The target was a GNAT family acetyltransferase from Parabasalia.

Target sequence: MKNHTNIYLSKSLYFQCQIGWTIFLVIIMPISLRRAKIDDFIQLQNANLHCLAENYHMWFWLYHYLLTPQGAHVAVDKNSKILGYVLGKMDDEGRKSKPPVPLHGAITSVAVFTSYRKLGLATKLLSYTHKTLRECYKAEFVNLHVRETNRAGHFLYQRTLGYKFNKLDEKYYADGENAWSLRYTYPECDTSHQPKS

Starting nanobody, numbered sequentially along the chain: QWQLVESGGGLVQAGGSLRLSCTASGFTRIPDLMGWYRQTAGNEREWVAFITSRGRSVYADSVKGRFTISRDNAKNTVYLQMNSLKPEDTAVYYCATMLFDRRNPNLGKLYWGQGTPVTVSS

Structure prediction before any mutation:
């Protein structure tokens, strides 16, 4: 079964011509969302998209691919260039806590390498991954951590995607910065959701 | 405290074989990934091969068909069978293991061995 979607990005250009009227030029750039393949992660490492720490990301990438393959996705252009990615996994350690936490997913990494429509691509990558974590792994919610000072991240997760604050994790990052733990609850699992005709 | 204990390195003639081992101990659970890096003098470290606890593996192009990674979960040990060795394979080989951080799902922890030297002579 193929898990990919073609996304057409449109760019509207206004020409304020000296003749006093505006011409719309619409540029449609096809972008596909699909499940990540091992070669995608190897290509990212080989292309030196990151510094020496990329070797750590290679192990991290392969872990997600090999453990929860339907939770890892890439956005690619027509030339197969990777424009962004998302890594999701299932987290079962919460089952051992008191009280136990329901079965859930986690977003461990998301990136968009193109500046063109950056938040729109991140939104689509995350939304697609939310869907596959629910459909393939029966996640009841998805959580993630974001730096307290990451304004763009907070806007994306909370305003655009509807994540809710869960808790503050103090000094969560190695440099001492706090993280917000945020939770996305699937609509079918949200008791505040009221179905209407 | 955690340990990664490597063995099997040494001197071998070109065309020969070596088998590296790395045993993980003192971790709170079975590592999610185990594998190998190598580093040649004057060059950056490069990945060689990885294997999951379920036996799925991947290889760098430079070693495909010559090296085989395997894992014994009961012994918490990873092996690298290196066949048809070339002088270009001369390096310090580092065992690496990764545990996904249960308390920080955005981070995994990568743990390193101290390295075992492999020399392939002409």
């Amino acid at each position: 079964m193929k898990n990919h979607t073609n996304i057409y990005l449109s760019k509207s250009l206004y020409f304020q011509c000296q003749i006093g009227w505006t011409i719309f030029l619409v540029i449609i750039m096809p972008i596909s969302l699909r499940r990540a393949k091992i070669d995608d992660f190897i290509q990212l490492q080989n292309a030196n998209l990151h510094c020496l720490a990329e070797n750590y990301h290679m192990w991290f990438w392969l872990y997600h691919y090999l453990l929860t393959p339907q939770g890892a996705h890439v956005a690619v252009d027509k030339n197969s260039k990777i424009l962004g990615y998302v890594l999701g996994k299932m987290d079962d350690e919460g089952r051992k806590s008191k009280p136990p936490v329901p079965l859930h997913g986690a977003i461990t990494s998301v990136a968009v390498f193109t500046s063109y429509r950056k938040l729109g691509l991140a939104t689509k990558l995350l939304s697609y991954t939310h869907k596959t974590l629910r459909e393939c792994y029966k996640a009841e919610f998805v959580n993630l951590h974001v730096r307290e000072t990451n304004r763009a991240g907070h806007f994306l997760y909370q305003r655009t995607l509807g994540y809710k604050f869960n808790k503050l994790d103090e000094k969560y990052y190695a440099d001492g910065e706090n993280a917000w733990s945020l939770r996305y609850t699937y609509p079918e699992c949200d008791t505040s959701h009221q179905p209407k005709s | 405290q955690w340990q990664l204990v490597e063995s099997g390195g040494g001197l071998v003639q070109a065309g020969g074989s070596l088998r590296l081992s790395c045993t993980a101990s003192g971790f709170t659970r079975i590592p999610d990934l185990m594998g190998w890096y190598r580093q040649t003098a004057g060059n950056e470290r490069e990945w060689v091969a990885f294997i999951t606890s379920r036996g799925r593996s991947v290889y760098a192009d430079s070693v495909k068909g010559r090296f085989t990674i395997s894992r014994d979960n009961a012994k918490n040990t990873v092996y690298l069978q290196m066949n048809s060795l070339k002088p270009e394979d001369t390096a310090v080989y580092y065992c690496a293991t990764m545990l996904f951080d249960r308390r920080n799902p955005n981070l995994g922890k990568l743990y390193w061995g101290q390295g075992t030297p492999v020399t392939v002579s002409s």

Every structure and outcome described here was predicted by computation, and none was measured.

## Mutant 1: three CDR3 positions

The nanobody received three substitutions: methionine 98 to phenylalanine, asparagine 106 to glutamine and leucine 107 to arginine. Met98 had rested on the target's Trp59 and Asn106 on its Thr108, while Leu107 had no consistent partner.

The mutant ranked about level with the starting design, which remained the parent sequence. Phe98 still met target Trp59, and Arg107 grazed target Ala174. Gln106 lay against the target's Phe60 and Thr108, hydrogen bonding to its Tyr56 and the Thr108 backbone. These added contacts brought no net benefit, although opposing effects may have cancelled.

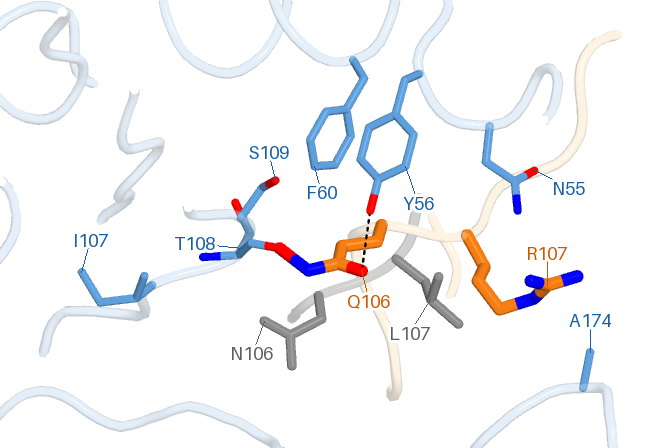
Asparagine 106 to glutamine and leucine 107 to arginine near target Tyr56, Phe60, Thr108 and Ala174, with old side chains gray, new ones orange and target residues blue. Here and below, any dashes link polar atoms that lie close in one sampled model; the discussion ignores those that don't recur across predictions.

## Mutant 2: histidine at 106

Binder asparagine 106, which lay against target Thr108, was changed to histidine. This mutant ranked worse and was dropped. It could not be placed reliably on the target, so its contacts were unknown. A rigid ring may have suited the site less well than a small amide.

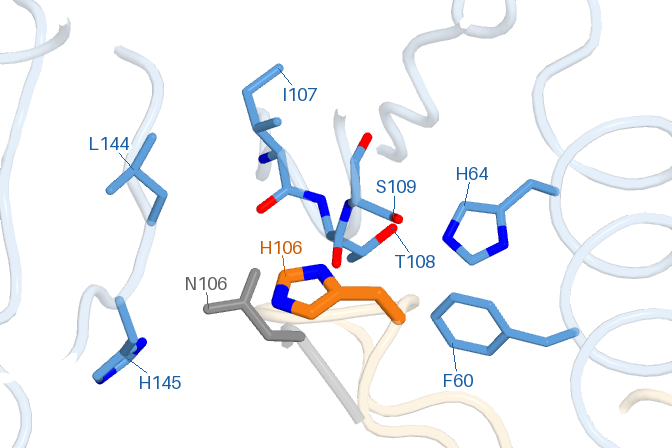
Asparagine 106 to histidine, overlaid on the parent's pose, near target Phe60, Thr108 and His145.

## Mutant 3: phenylalanine at 98

The substitution of methionine 98 to phenylalanine was now made alone, replacing a flexible binder side chain that touched target Trp59. It ranked worse than the parent sequence, which was retained. No dependable binding arrangement emerged. The ring may have been awkward to accommodate beside the tryptophan, a cost that the accompanying substitutions in mutant 1 perhaps offset.

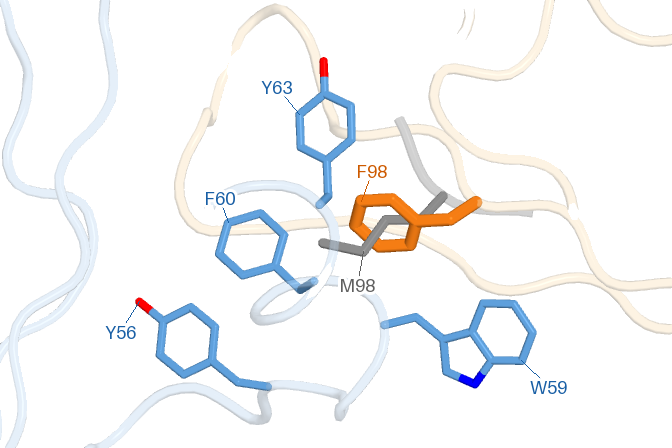
Methionine 98 to phenylalanine, with target Tyr56, Trp59, Phe60 and Tyr63.

## Mutant 4: serine at 32

In CDR1, aspartate 32 was changed to serine. The aspartate had only brushed target Tyr63. The mutant ranked better and became the parent sequence. Ser32, smaller and uncharged, made only glancing contact with the target's Tyr63 and Leu67, too little to explain the gain.

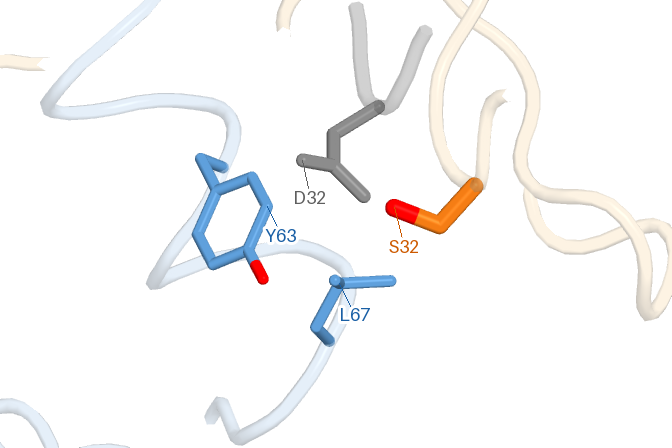
Aspartate 32 to serine, beside target Tyr63 and Leu67.

## Mutant 5: positions 54, 57 and 106

Arginine 54 to glutamate and serine 57 to threonine in CDR2 were combined with asparagine 106 to glutamine in CDR3. Arg54 had lacked a stable partner, Ser57 had grazed target Leu66, and Asn106 had lightly touched the target's Tyr56, Phe60 and Thr108.

The combination ranked worse and was discarded. The nanobody shifted, bringing its Leu33 against target Leu66. Glu54 found no lasting contact, Thr57 still grazed that leucine, and Gln106 met target Thr108 and hydrogen bonded to target Tyr172. The charge reversal or the shift may have contributed, but the loss could not be assigned to one substitution.

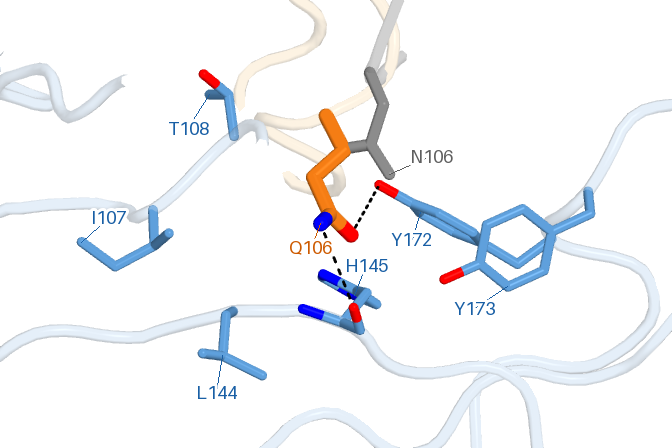
Asparagine 106 to glutamine, near target Thr108, His145 and Tyr172.

## Mutant 6: tryptophan at 33

Leucine 33 of CDR1, which sat against target Tyr63, was changed to tryptophan. The result ranked far worse, and leucine was kept. The prediction gave no trustworthy placement for this mutant. Probably the large indole could not fit where leucine had met the target helix.

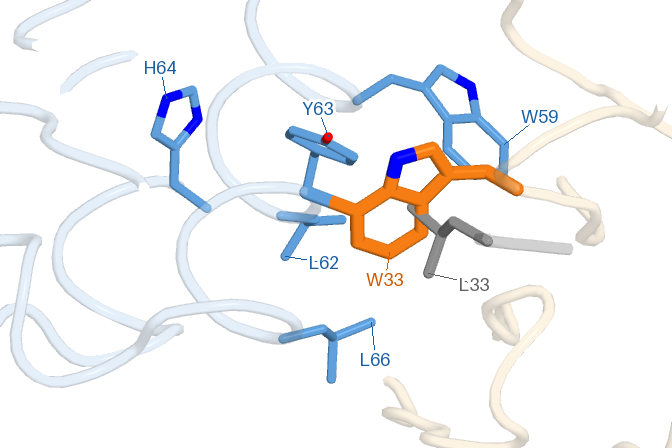
Leucine 33 to tryptophan, with target Trp59, Leu62, Tyr63 and Leu66.

## Mutant 7: positions 52, 98 and 101

This mutant carried threonine 52 to leucine in CDR2, with methionine 98 to isoleucine and aspartate 101 to serine in CDR3. Thr52 had contacted the target's Leu66 and Leu67, Met98 its Trp59, and Asp101 nothing consistently.

It ranked better, and all three substitutions entered the parent sequence. Leu52 reached target Tyr63 as well as both leucines, Ile98 stayed on target Trp59, and Ser101 had no regular partner. Elsewhere, binder Asn104 gained a hydrogen bond to target Tyr172, while binder Leu110 lost contact with target Trp59. Replacing a hydroxyl-bearing side chain with a longer hydrocarbon one plausibly covered the nonpolar helix face more fully, though the contribution of Leu52 was not isolated.

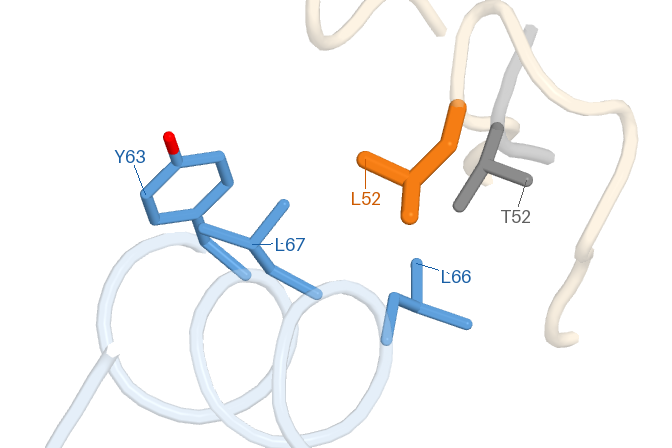
Threonine 52 to leucine, with target Tyr63, Leu66 and Leu67.

## Mutant 8: position 98 in a new background

Binder isoleucine 98, in contact with target Trp59, was changed to phenylalanine. The mutant ranked worse, so isoleucine stayed. Phe98 still lay on the tryptophan, and no lost partner accounted for the decline. Together with mutant 3, this suggested that an aliphatic side chain fitted better here, even beside an aromatic partner.

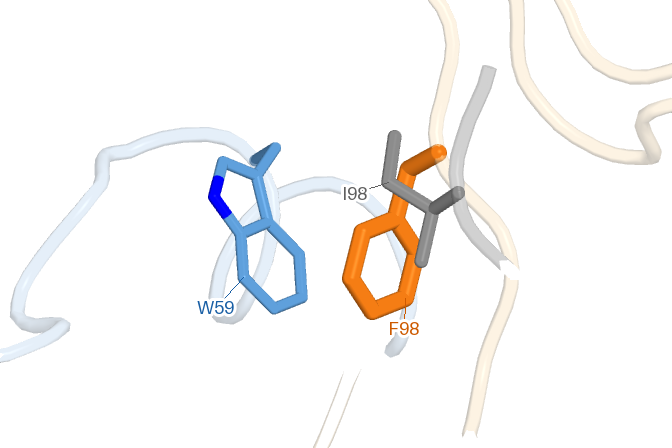
Isoleucine 98 to phenylalanine, beside target Trp59.

## Mutant 9: one substitution in each CDR

The substitutions were arginine 29 to lysine, leucine 52 to isoleucine and asparagine 104 to tyrosine. Arg29 had skimmed target Glu93, Leu52 had covered the target's Tyr63, Leu66 and Leu67, and Asn104 had leaned on target Tyr172 and hydrogen bonded to it.

The ranking hardly moved, and the parent sequence stood. Lys29 formed a salt bridge with target Glu93, and binder Leu110 regained target Trp59. However, Ile52 kept only target Leu66, and Tyr104 had no persistent contact. The gains and losses may have balanced.

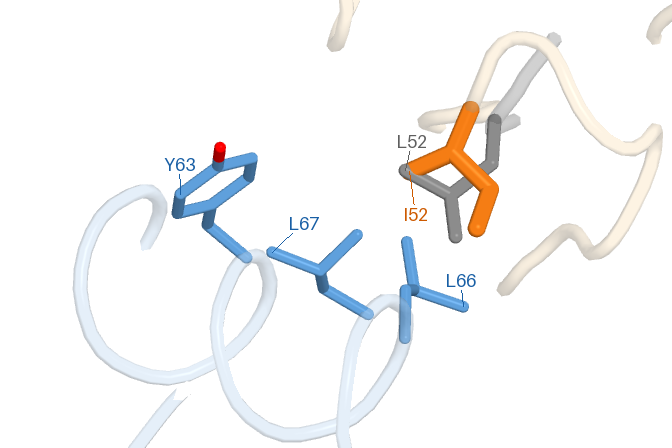
Leucine 52 to isoleucine, with target Tyr63, Leu66 and Leu67.

## Mutant 10: glutamate at 56

Arginine 56 of CDR2 was changed to glutamate. The arginine had donated a hydrogen bond to the backbone of target Leu66 and rested on target Pro69. The mutant ranked about the same and was not adopted. Glu56 only brushed that leucine, which implied that neither the positive charge nor the hydrogen bond was essential.

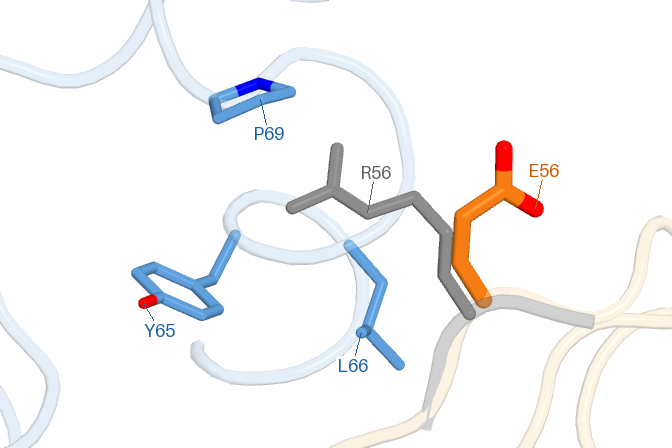
Arginine 56 to glutamate, near target Tyr65, Leu66 and Pro69.

## Mutant 11: leucine at 104

Asparagine 104 to leucine replaced the binder amide that touched and hydrogen bonded to target Tyr172. This ranked on a par with the parent sequence, which was kept. Leu104 lay against the tyrosine without the bond, so nonpolar contact appeared to serve about equally well.

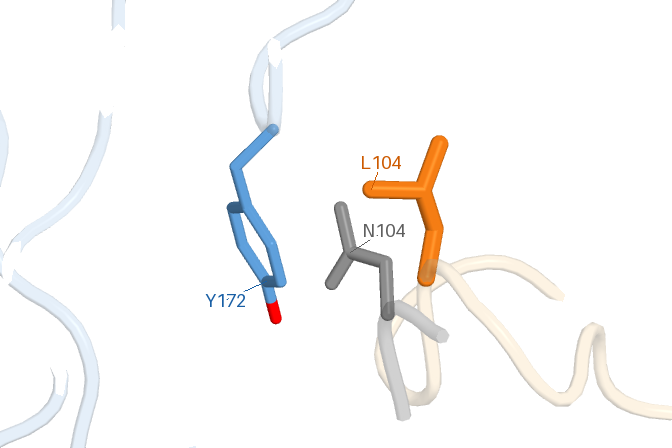
Asparagine 104 to leucine, beside target Tyr172.

## Mutant 12: phenylalanine at 104

Binder asparagine 104, the hydrogen-bonding partner of target Tyr172, was next changed to phenylalanine. The ranking was essentially unchanged, and asparagine remained. Phe104 contacted the target's Asp169 and Tyr172, and binder Leu110 returned to target Trp59. Covering more of the target loop apparently added little.

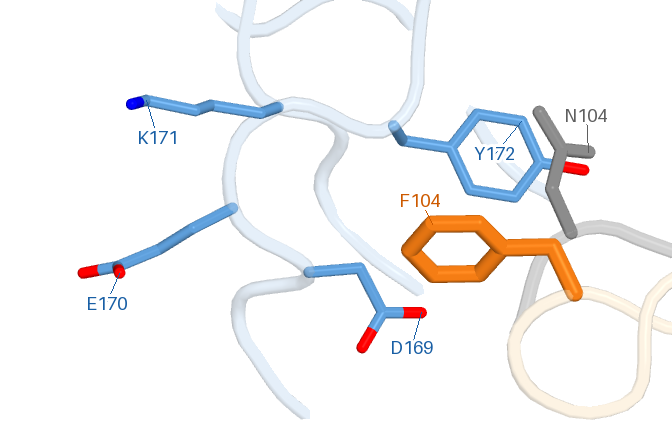
Asparagine 104 to phenylalanine, with the target segment from Asp169 to Tyr172.

## Mutant 13: methionine at 50

In CDR2, phenylalanine 50 was changed to methionine. Its ring had pressed against the target's Trp59 and Leu62. The mutant ranked neither clearly better nor worse and was set aside. Met50 touched the target's Leu62 and Leu66 only lightly, suggesting that a flexible nonpolar side chain could stand in for the ring.

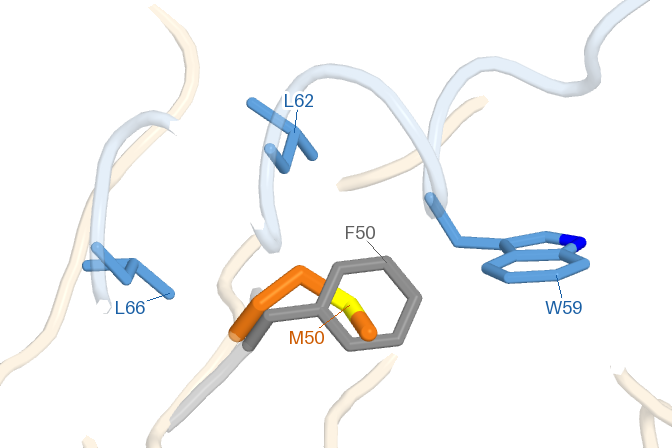
Phenylalanine 50 to methionine, near target Trp59, Leu62 and Leu66.

## Mutant 14: tyrosine at 104

Asparagine 104 to tyrosine was tested alone, again altering the binder's hydrogen-bonded contact with target Tyr172. It ranked alongside the parent sequence and did not replace it. Like phenylalanine, Tyr104 met the target's Asp169 and Tyr172, and its hydroxyl offered no evident advantage.

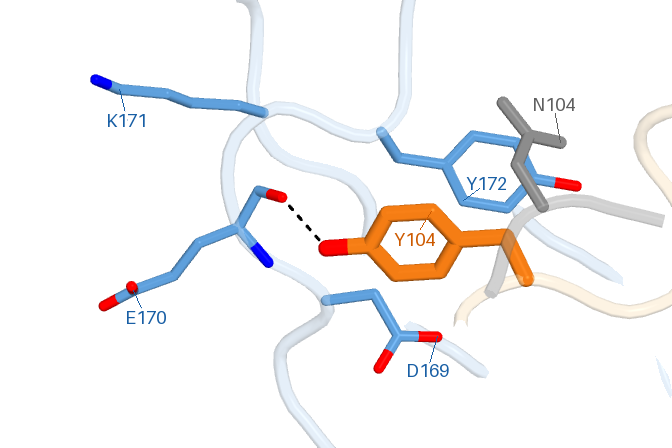
Asparagine 104 to tyrosine, with target Asp169, Glu170, Lys171 and Tyr172.

## Mutant 15: phenylalanine at 108

Glycine 108 of CDR3, in marginal contact with target Trp59, was changed to phenylalanine. The substitution ranked worse and was rejected. Phe108 did settle against the tryptophan, so the contacts alone did not explain the loss. The loop may have relied on glycine's small size or backbone freedom.

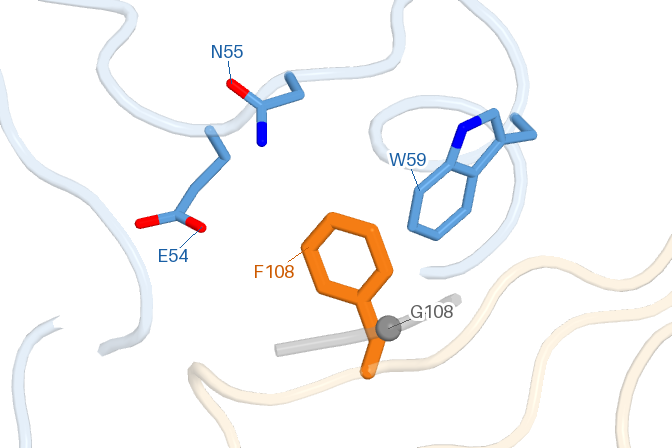
Glycine 108 to phenylalanine, near target Glu54, Asn55 and Trp59.

## Mutant 16: lysine at 56

Binder arginine 56, which touched target Pro69 and hydrogen bonded to the backbone of target Leu66, was changed to lysine. Mutant and parent sequence ranked about equally, and arginine was retained. Lys56 preserved the backbone bond and lay against the same leucine, consistent with one long, positively charged donor replacing another at a tolerant position.

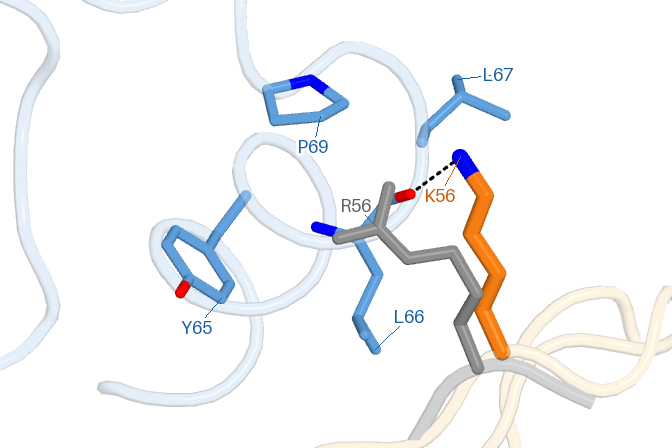
Arginine 56 to lysine, with target Leu66, Leu67 and Pro69.

## Mutant 17: aspartate at 32

Serine 32 to aspartate restored the original CDR1 residue where serine had just grazed target Tyr63. This mutant ranked better and became the parent sequence.

Asp32 also only grazed the tyrosine, but contacts appeared elsewhere. Binder Arg56 hydrogen bonded to the backbone of target Leu67, binder Phe100 reached target Phe60, and binder Arg103 met target Tyr172. Because the opposite substitution had helped in mutant 4, position 32 probably acted indirectly, in a way that depended on the surrounding sequence.

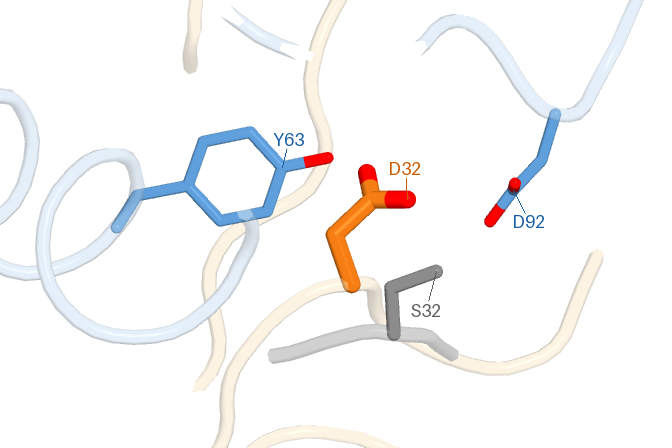
Serine 32 to aspartate, near target Tyr63 and Asp92.

## What the predictions favored

Mutant 17 was the best design overall and ranked far better than the start, with a confidently predicted interface. Its net substitutions were threonine 52 to leucine, methionine 98 to isoleucine and aspartate 101 to serine.

Final sequence: QWQLVESGGGLVQAGGSLRLSCTASGFTRIPDLMGWYRQTAGNEREWVAFILSRGRSVYADSVKGRFTISRDNAKNTVYLQMNSLKPEDTAVYYCATILFSRRNPNLGKLYWGQGTPVTVSS

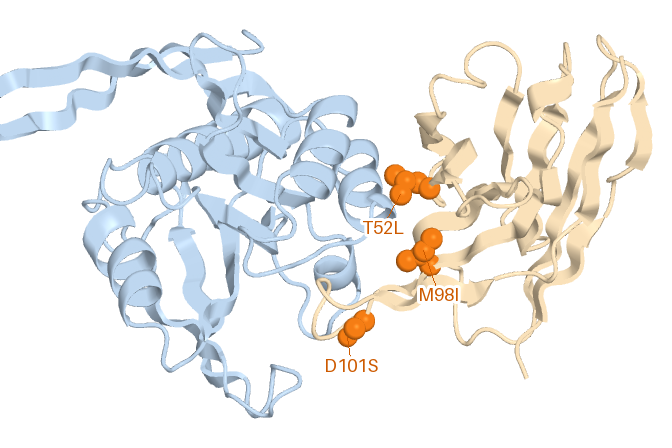
The final complex, with the target pale blue, the binder pale orange and side chains that differ from the start as orange spheres.

The predictions favored close nonpolar coverage of the target helix bearing Trp59, Phe60, Leu62, Tyr63, Leu66 and Leu67. The binder supplied aliphatic side chains at Leu33, Leu52, Val58, Ile98 and Leu110, and aromatic ones at Trp47, Phe50 and Phe100. Methionine was also accepted at position 50.

Polar contacts bordered this core in the final model. Binder Asn106 hydrogen bonded to the target's Tyr56 and Thr108 backbone, binder Arg103 engaged the target's Glu170 to Tyr172, and binder Arg54 formed a salt bridge with target Asp92, though neither arginine was tested alone. Other binder positions were permissive: 56 accepted either charge, and 104 accepted amide, aliphatic or aromatic side chains. The preference between aspartate and serine at 32 depended on the background.

The predictions disfavored new rings at several binder positions: tryptophan at 33 above all, phenylalanine at 98 or 108, and histidine at 106. They pointed instead to moderately sized aliphatic residues at 33 and 98, a small amide at 106 and glycine at 108.